Substitutions in a minibinder against nitrogen regulatory protein P-II

The target is nitrogen regulatory protein P-II from Maricaulaceae.

Target sequence: MARTVRKKLIAIVETPHLKRLIDLFRQCGVTGFTVLEGREGSGLGGDWTREDVLDATEMKVVLSVMKPETAEKVFELAEPFFARYPGIIYAHDVEVVRGERF

Starting binder sequence: SIHIRFGNQNLTIDRYSDGSYTFEVRRRVLGMLFVVRGKARNEEELIRVIVRALQLIERFAKRLRAARVDIDLSVDDDGNIYFRVRPSDELHH

Computed backbone of the complex, before any changes:
């Protein structure tokens, strides 16, 4: 099987801006993505404060694997988006297995 | 390292050979410089901690007035996230 290098792209946005980000992805030709909720944690420690979700801004995590060229388009359009709306986007290489024949 | 800048924000992520990560988010909000640092054992945990970092910046931007706010994030063996906030108005060179 051939292995192909792709970009795994992670975007984190506030819930009210999620649809705008998804529209941006579609404009760049991204059609495959997964949206996840943020995760919770609990615990106690000395002068450390246990993080909880009360009063926390709700965020969404968008995950997508795409061709490097597509990721470049996403980063180009994401720059003005994240200059205006809180959030983060990053990417790194992944190898994907593709079955071509047999 | 991954260095990402959007507007008033920098993100640095370092991945280590054991699969763990460290990160730093630097963001200026309302004249305050937020510097948030953390470690994670894997990418799933890294994403969780970065989400909390962004939420903590928003939370404390509403509650603090300081020149700089340092926030450390820690995750225990059970996956619970802790933070420590250190605001500063000290003069620096």
């Amino acid at each position: 099987m051939a292995r192909t290098v792709r970009k795994k792209l992670i975007a984190i946005v506030e819930t009210p801006h999620l649809k705008r980000l998804i529209d941006l992805f579609r404009q760049c030709g991204v059609t495959g993505f997964t949206v996840l909720e943020g995760r919770e944690g609990s615990g106690l420690g000395g002068d450390w404060t246990r993080e909880d979700v009360l009063d926390a801004t709700e965020m969404k995590v968008v995950l997508s694997v795409m061709k490097p060229e597509t990721a470049e388009k996403v980063f180009e359009l994401a720059e003005p988006f994240f200059a205006r709306y809180p959030g983060i986007i990053y990417a790194h290489d992944v190898e994907v297995v593709r079955g071509e024949r047999f | 390292s991954i260095h990402i800048r959007f507007g008033n924000q920098n993100l640095t992520i370092d991945r280590y050979s054991d699969g763990s990560y460290t990160f730093e988010v630097r963001r200026r909000v309302l004249g305050m410089l937020f510097v948030v640092r953390g470690k994670a054992r894997n990418e799933e945990e890294l994403i969780r901690v970065i989400v909390r970092a962004l939420q903590l910046i928003e939370r404390f931007a509403k509650r603090l007035r300081a020149a700089r706010v340092d926030i450390d994030l820690s995750v225990d063996d059970d996956g619970n996230i802790y933070f420590r906030v250190r605001p500063s108005d000290e003069l620096h060179h």

All structures and effects on binding described here are computed predictions, not measurements.

Candidate 1 makes R27L/L56N in the starting binder, whose Arg27 and Leu56 only graze target Pro86 and Glu51, respectively. Computed binding is essentially unchanged, and the start remains the working design. Leu27 has no steady partner and Asn56 brushes target Ala56, suggesting that little is at stake in these marginal contacts.

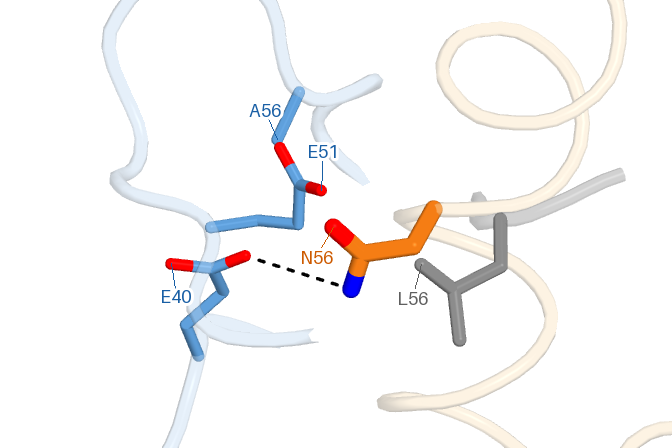
L56N near target Glu40, Glu51 and Ala56, with the old side chain gray, the new one orange and target residues blue. Dashes in these pictures mark polar contacts in a single prediction; the text counts only contacts that most of the models share.

Candidate 2 is E43R/F83L. On the binder's helix, Glu43 forms a salt bridge with target Lys8 and hydrogen bonds to Tyr90 and His92, while binder Phe83, on strand 6, lies along target Thr49, Arg50 and Glu51. Computed binding goes down sharply. No reliable pose emerges. Repulsion between Arg43 and target Lys8 is plausible, but either substitution could be responsible.

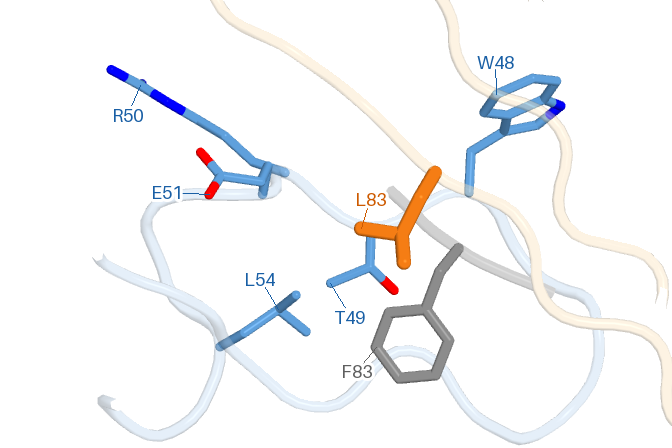
F83L with target Trp48, Thr49, Arg50 and Glu51.

Candidate 3 carries I4F/E58W. Binder Ile4, on strand 1, rests against target Tyr90, and the helix's Glu58 sits near the like-charged target Glu14. Predicted binding stays about level, so neither substitution is kept. Phe4 retains the tyrosine contact and Trp58 reaches target Pro86. Removing the apparent repulsion brings no net gain in this pairing.

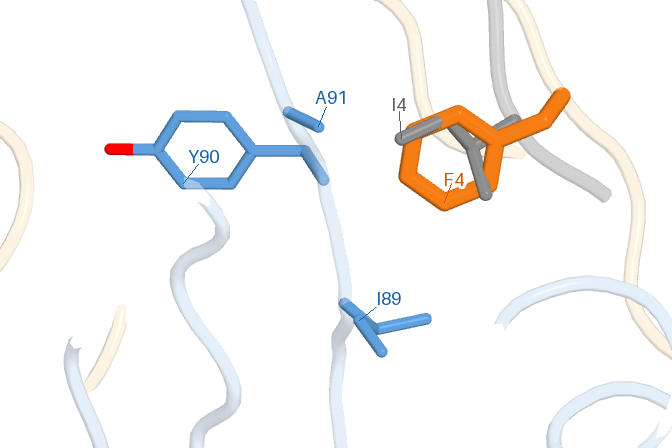
I4F beside target Ile89, Tyr90 and Ala91.

Candidate 4 is E44R/Y82R. Binder Glu44 has no steady target contact, whereas Tyr82, on strand 6, touches target Gly43, Leu44, Trp48 and Arg50 and hydrogen bonds to the Leu44 backbone. The pair is predicted to strengthen binding and enters the working design. Neither arginine holds a target residue, but the pose shifts, bringing binder Ile50 against target Ile88 and binder Arg59 into a salt bridge with target Asp55. The gain may come from this repositioning.

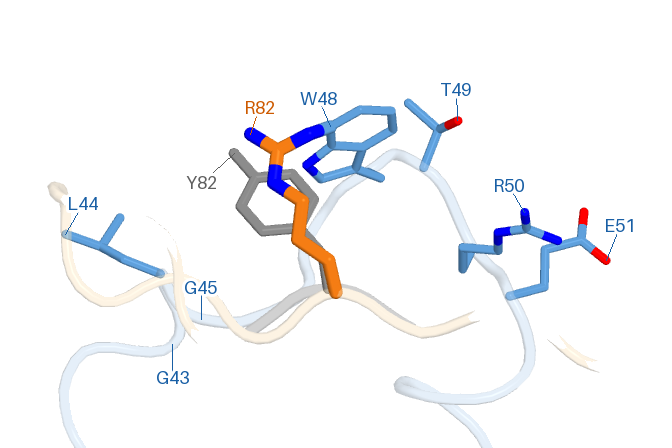
Y82R among target Gly43, Leu44, Trp48 and Arg50.

Candidate 5 makes E43K alone, replacing the binder glutamate that engages target Lys8, Tyr90 and His92. It is predicted to weaken binding greatly, and the binder can no longer be placed with confidence. The likely cause is that a positive charge now faces the target's lysine where a salt bridge used to form.

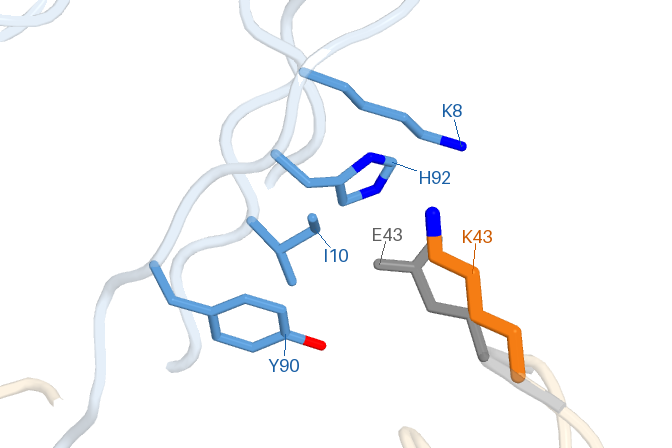
E43K with target Lys8, Ile10, Tyr90 and His92.

Candidate 6, F6L, alters a strand 1 residue that contacts target Ala78, Glu79, Phe82 and Ile89. Computed binding hardly moves, and the working design keeps Phe6. Leucine still reaches target Phe82 and Ile89, so covering this hydrophobic pair may be enough, with or without an aromatic ring.

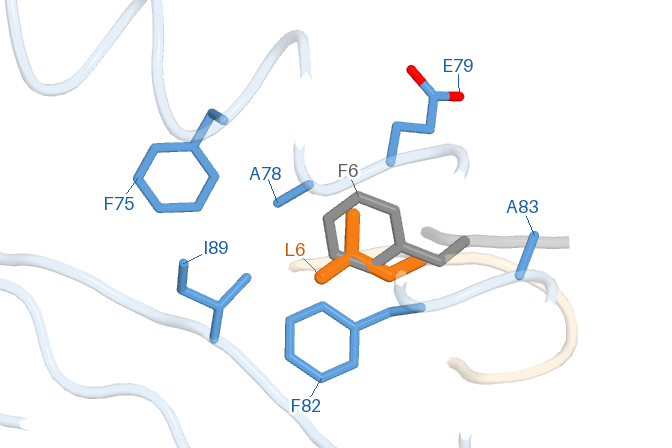
F6L near target Ala78, Glu79, Phe82 and Ile89.

Candidate 7, I50V, shortens a binder helix residue lying against target Ile12 and Ile88. Computed binding goes down. Valine keeps both partners, and the salt bridge from binder Arg63 to target Asp55 disappears. The contacts give no firm explanation, though the smaller side chain may fill the space less well.

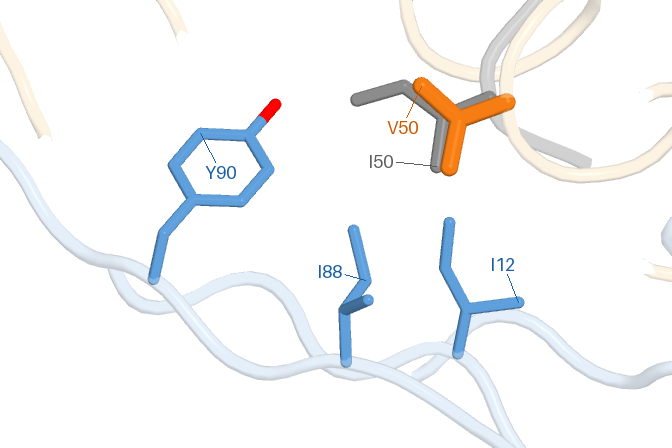
I50V with target Ile12, Ile88 and Tyr90.

Candidate 8 combines R27H/E58P. In the working design, Arg27 on strand 3 leans on target Pro86, and Glu58 touches target Thr57 near Glu14. The pair is predicted to weaken binding. Neither new residue keeps a steady contact, and binder Gln9 loses its hydrogen bond to the backbone of target Gly87. Proline may distort the helix, although its effect is not isolated.

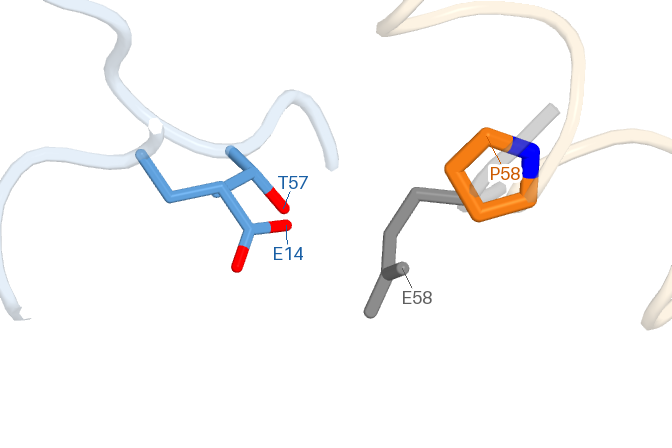
E58P beside target Glu14 and Thr57.

Candidate 9 is I13Y/R82W. Binder Ile13, on strand 2, sits against target Tyr90, while binder Arg82 has no lasting partner. Computed binding drops steeply, with no dependable pose to interpret. Either aromatic side chain might crowd its surroundings, but the cause is unresolved.

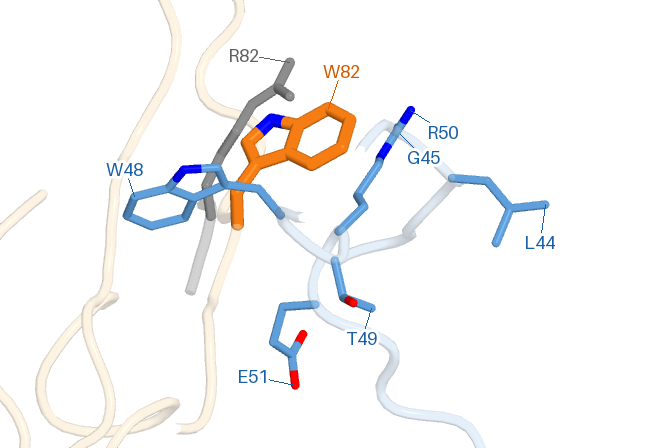
R82W near target Leu44, Trp48 and Arg50.

Candidate 10 carries L11A/Q55D. Binder Leu11, on strand 2, contacts target Ile88, and the helix's Gln55 lies on target Met59 and hydrogen bonds to the Thr57 backbone. Predicted binding goes down. Ala11 scarcely reaches its partner, and Asp55 exchanges the glutamine's contacts for a salt bridge with target Arg39. The new charge pair apparently cannot make up for the lost packing and hydrogen bond.

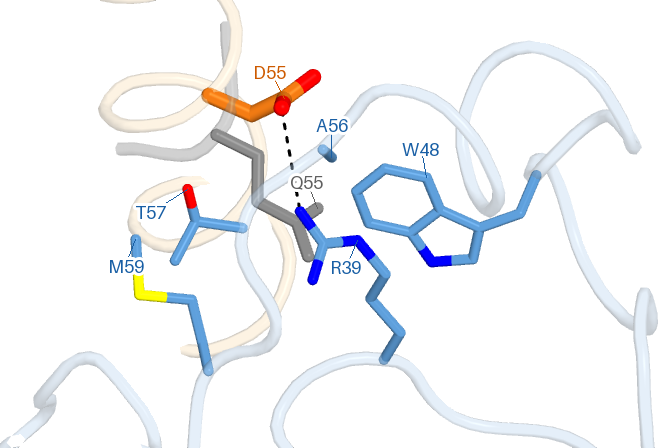
Q55D with target Arg39, Thr57 and Met59.

Candidate 11 makes E43F/F60Y in the binder's helix, where Glu43 pairs with target Lys8 and Phe60 has no steady target contact. Computed binding falls a long way, and the pose becomes uncertain. Phenylalanine can supply neither the salt bridge nor the hydrogen bonds of Glu43, which fits the other losses at this position, though F60Y may contribute.

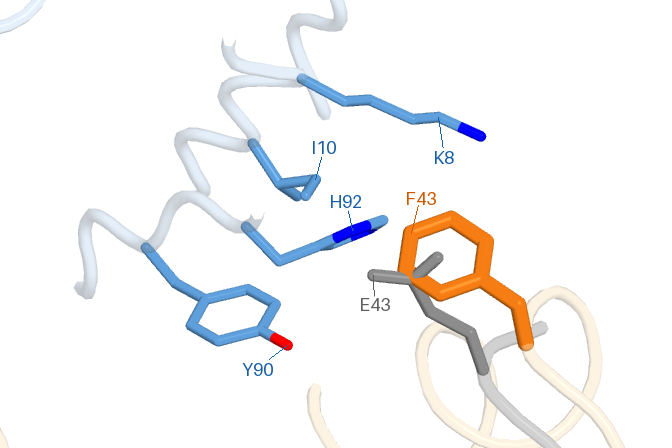
E43F among target Lys8, Ile10, Tyr90 and His92.

Candidate 12 is V51S/E58Q. Binder Val51 nestles against target Ile12, Gly38 and Met59, and binder Glu58 lies by target Glu14 and Thr57. The pair is predicted to weaken binding markedly. Ser51 retains only Met59, while Gln58 hydrogen bonds to target Glu14 and touches Pro86. Since the glutamine's contacts look favorable, the small polar serine in a hydrophobic site is the likelier cause.

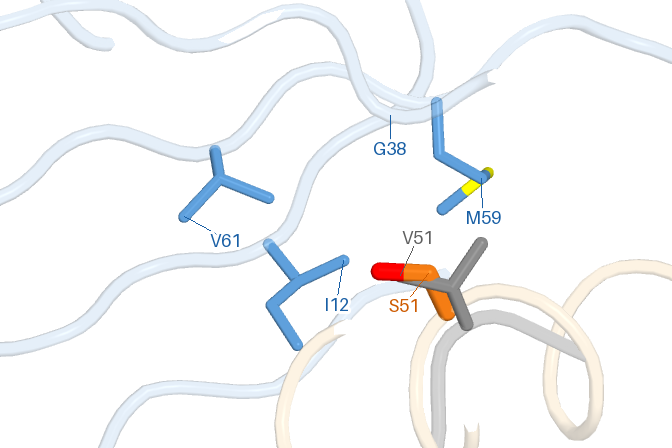
V51S with target Ile12, Gly38, Met59 and Val61.

Candidate 13, I50Q, replaces the binder isoleucine that touches target Ile12 and Ile88. Computed binding goes up, and this becomes the working design. Gln50 keeps both contacts and also rests on and hydrogen bonds to target Tyr90, while binder Glu43 gives up its own bond to that tyrosine. Set beside valine, glutamine suggests that reach and a polar tip suit this site. The salt bridge from binder Arg63 is lost here too, so that loss alone is unlikely to explain candidate 7.

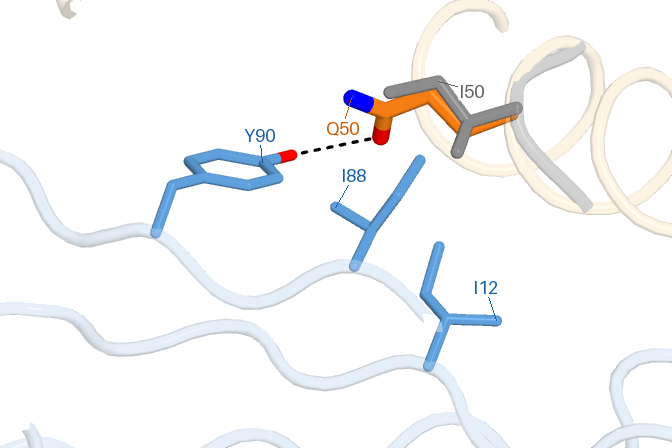
I50Q beside target Ile12, Ile88 and Tyr90.

Candidate 14 combines L11A/L54M. Binder Leu11 now touches target Tyr90, and the helix's Leu54 fits among target Ile12, Met59, Gly87 and Ile88. Predicted binding goes down heavily. Ala11 only skims Ile88, and Met54 loses both isoleucines. Thinner coverage of the target's hydrophobic strands probably explains the loss, with the share of each substitution unknown.

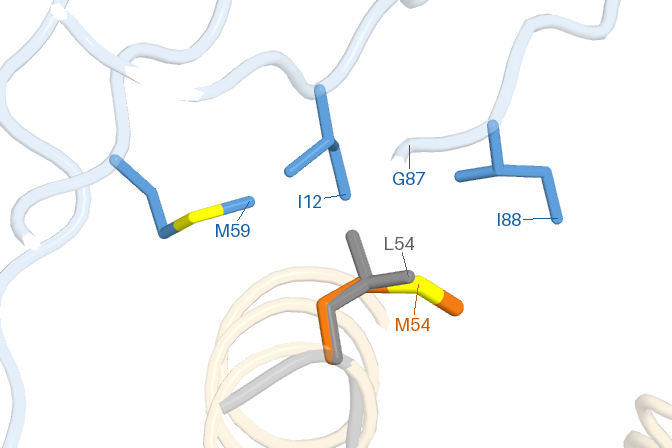
L54M with target Ile12, Met59, Gly87 and Ile88.

Candidate 15 is V29Y/E58K. Binder Val29, on strand 3, has no regular target contact, and binder Glu58 remains close to target Glu14. The pair is predicted to strengthen binding and is carried forward. Lys58 forms a salt bridge with Glu14, both new residues meet target Pro86, and binder Arg27 gains hydrogen bonds to the backbone of target Phe82 and Ala83. Turning repulsion into attraction and enclosing the proline may both help.

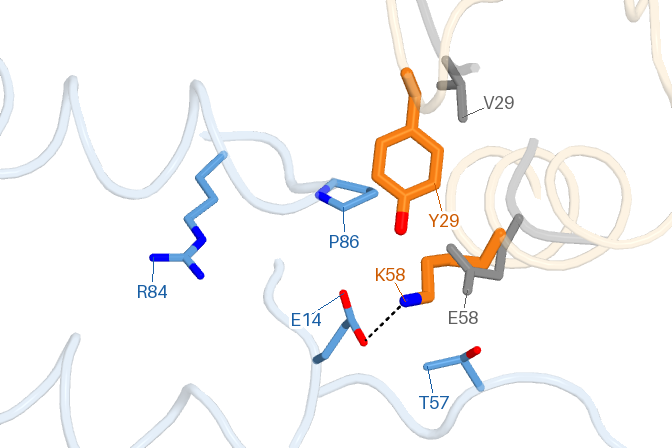
E58K and V29Y near target Glu14, Thr57, Arg84 and Pro86.

Candidate 16, K58H, changes only the binder lysine that engages target Glu14 and Pro86. Computed binding declines. Histidine touches both, but a hydrogen bond replaces the salt bridge, and binder Arg27 loses its bonds to the target backbone. Histidine is shorter and mostly neutral, so lysine's charge and reach appear to matter in their own right.

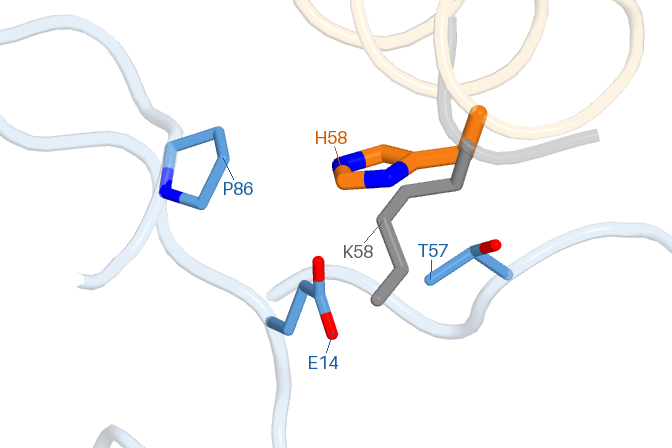
K58H with target Glu14, Thr57 and Pro86.

Candidate 17 carries R52E/F83H. Binder Arg52 lies against target Glu40, and binder Phe83 against target Trp48. Predicted binding is much the same, leaving the working design as it is. Both new residues contact Trp48, and binder His83 and Arg82 engage target Asp47. Extra contacts along this target loop seem to bring little net benefit.

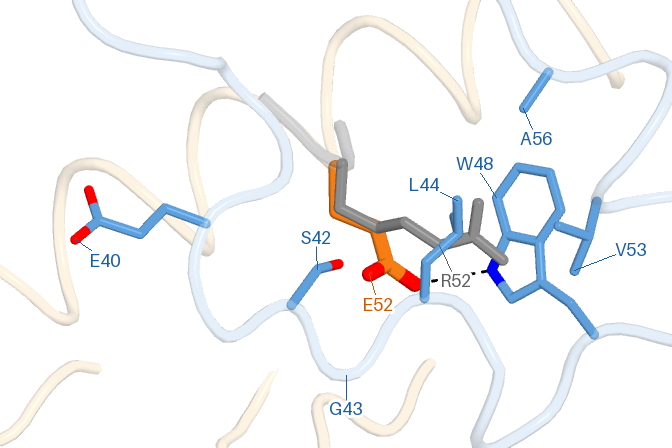
R52E near target Glu40, Leu44 and Trp48.

Candidate 18 is N8F/L46Y. Binder Asn8, in a loop, lightly touches target Ala83, and the helix's Leu46 just reaches target Tyr90. Computed binding goes down sharply. Phe8 finds no steady partner, while Tyr46 settles against Tyr90 and binder Gln50 loses its packing and hydrogen bond there. The new tyrosine may displace a more useful interaction, though N8F cannot be excluded.

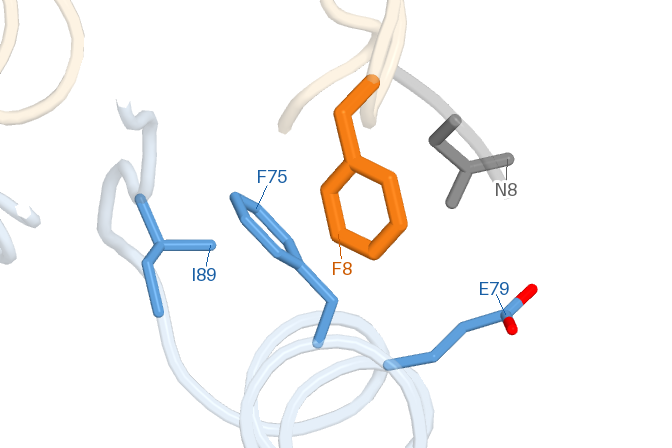
N8F, with the old binder laid onto the new pose, near target Phe75, Glu79 and Ile89.

Candidate 19 makes G7T/V25L. Binder Gly7, in a loop, is in faint contact with target Glu79 and Ala83, as is Val25, on strand 3, with target Ile88. The pair is predicted to strengthen binding and joins the working design. Thr7 hydrogen bonds to Glu79 through both backbone and side chain and rests on Ala83, Leu25 sits against Ile88, and binder Arg59 gains a salt bridge with target Asp55. Both substitutions firm up marginal contacts, so either could account for the gain.

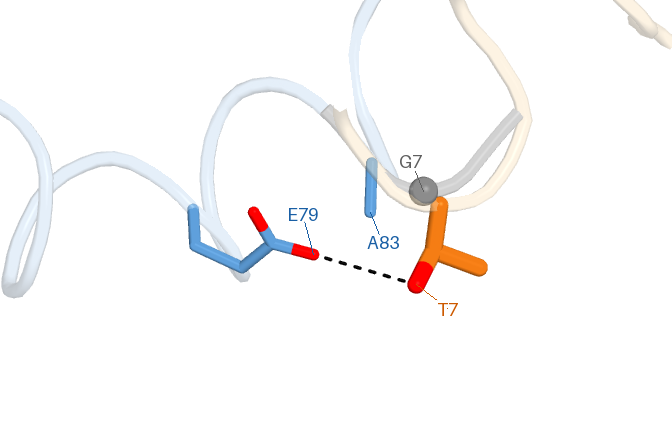
G7T beside target Glu79 and Ala83.

Candidate 19 is the best design overall, carrying G7T/V25L/V29Y/E44R/I50Q/E58K/Y82R. Its computed binding is far stronger than that of the start, and its interface is predicted with confidence.

Final binder sequence: SIHIRFTNQNLTIDRYSDGSYTFELRRRYLGMLFVVRGKARNERELIRVQVRALQLIKRFAKRLRAARVDIDLSVDDDGNIRFRVRPSDELHH

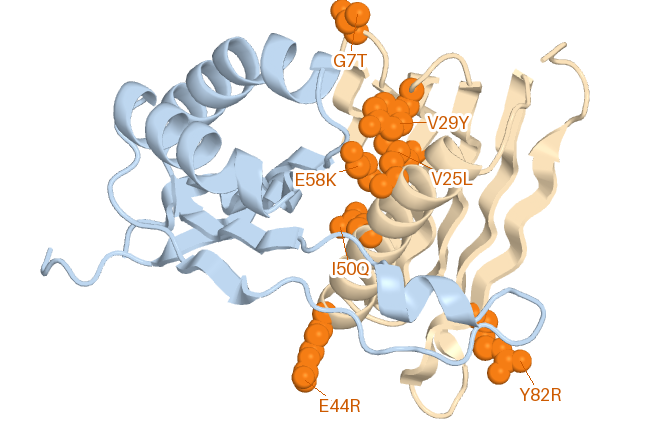
The whole final complex, with the target pale blue, the binder pale orange and side chains that differ from the start as orange spheres.

The predictions favor a binder that covers the target's hydrophobic strands closely. On the binder's helix, aliphatic Ile47, Val51 and Leu54 together cover target Ile10, Ile12, Met59, Val61 and Ile88, while Gln50 combines packing with a hydrogen bond to target Tyr90. From the binder's sheet, Ile2, Ile4, Leu11 and Ile13 gather around that tyrosine, Leu25 meets target Ile88, and position 6 accepts phenylalanine or leucine against target Phe82 and Ile89.

Around this patch, the predictions favor complementary charges: glutamate at binder position 43 for target Lys8, lysine at 58 for target Glu14, and arginines at 59 and 63 near target Asp52 and Asp55. At the edge, binder Thr7 bonds to target Glu79, binder Gln9, Arg27 and Gln55 bond to the target backbone, and binder Tyr29 covers target Pro86.

Single substitutions argue against a positive charge at binder position 43, a shorter side chain at 50 and histidine in place of Lys58. Paired substitutions warn, less conclusively, against alanine at 11, serine at 51, methionine at 54, proline in the helix and added bulk at 13 or 46 beside target Tyr90. A new contact is unlikely to raise computed binding if it costs packing on the central hydrophobic patch.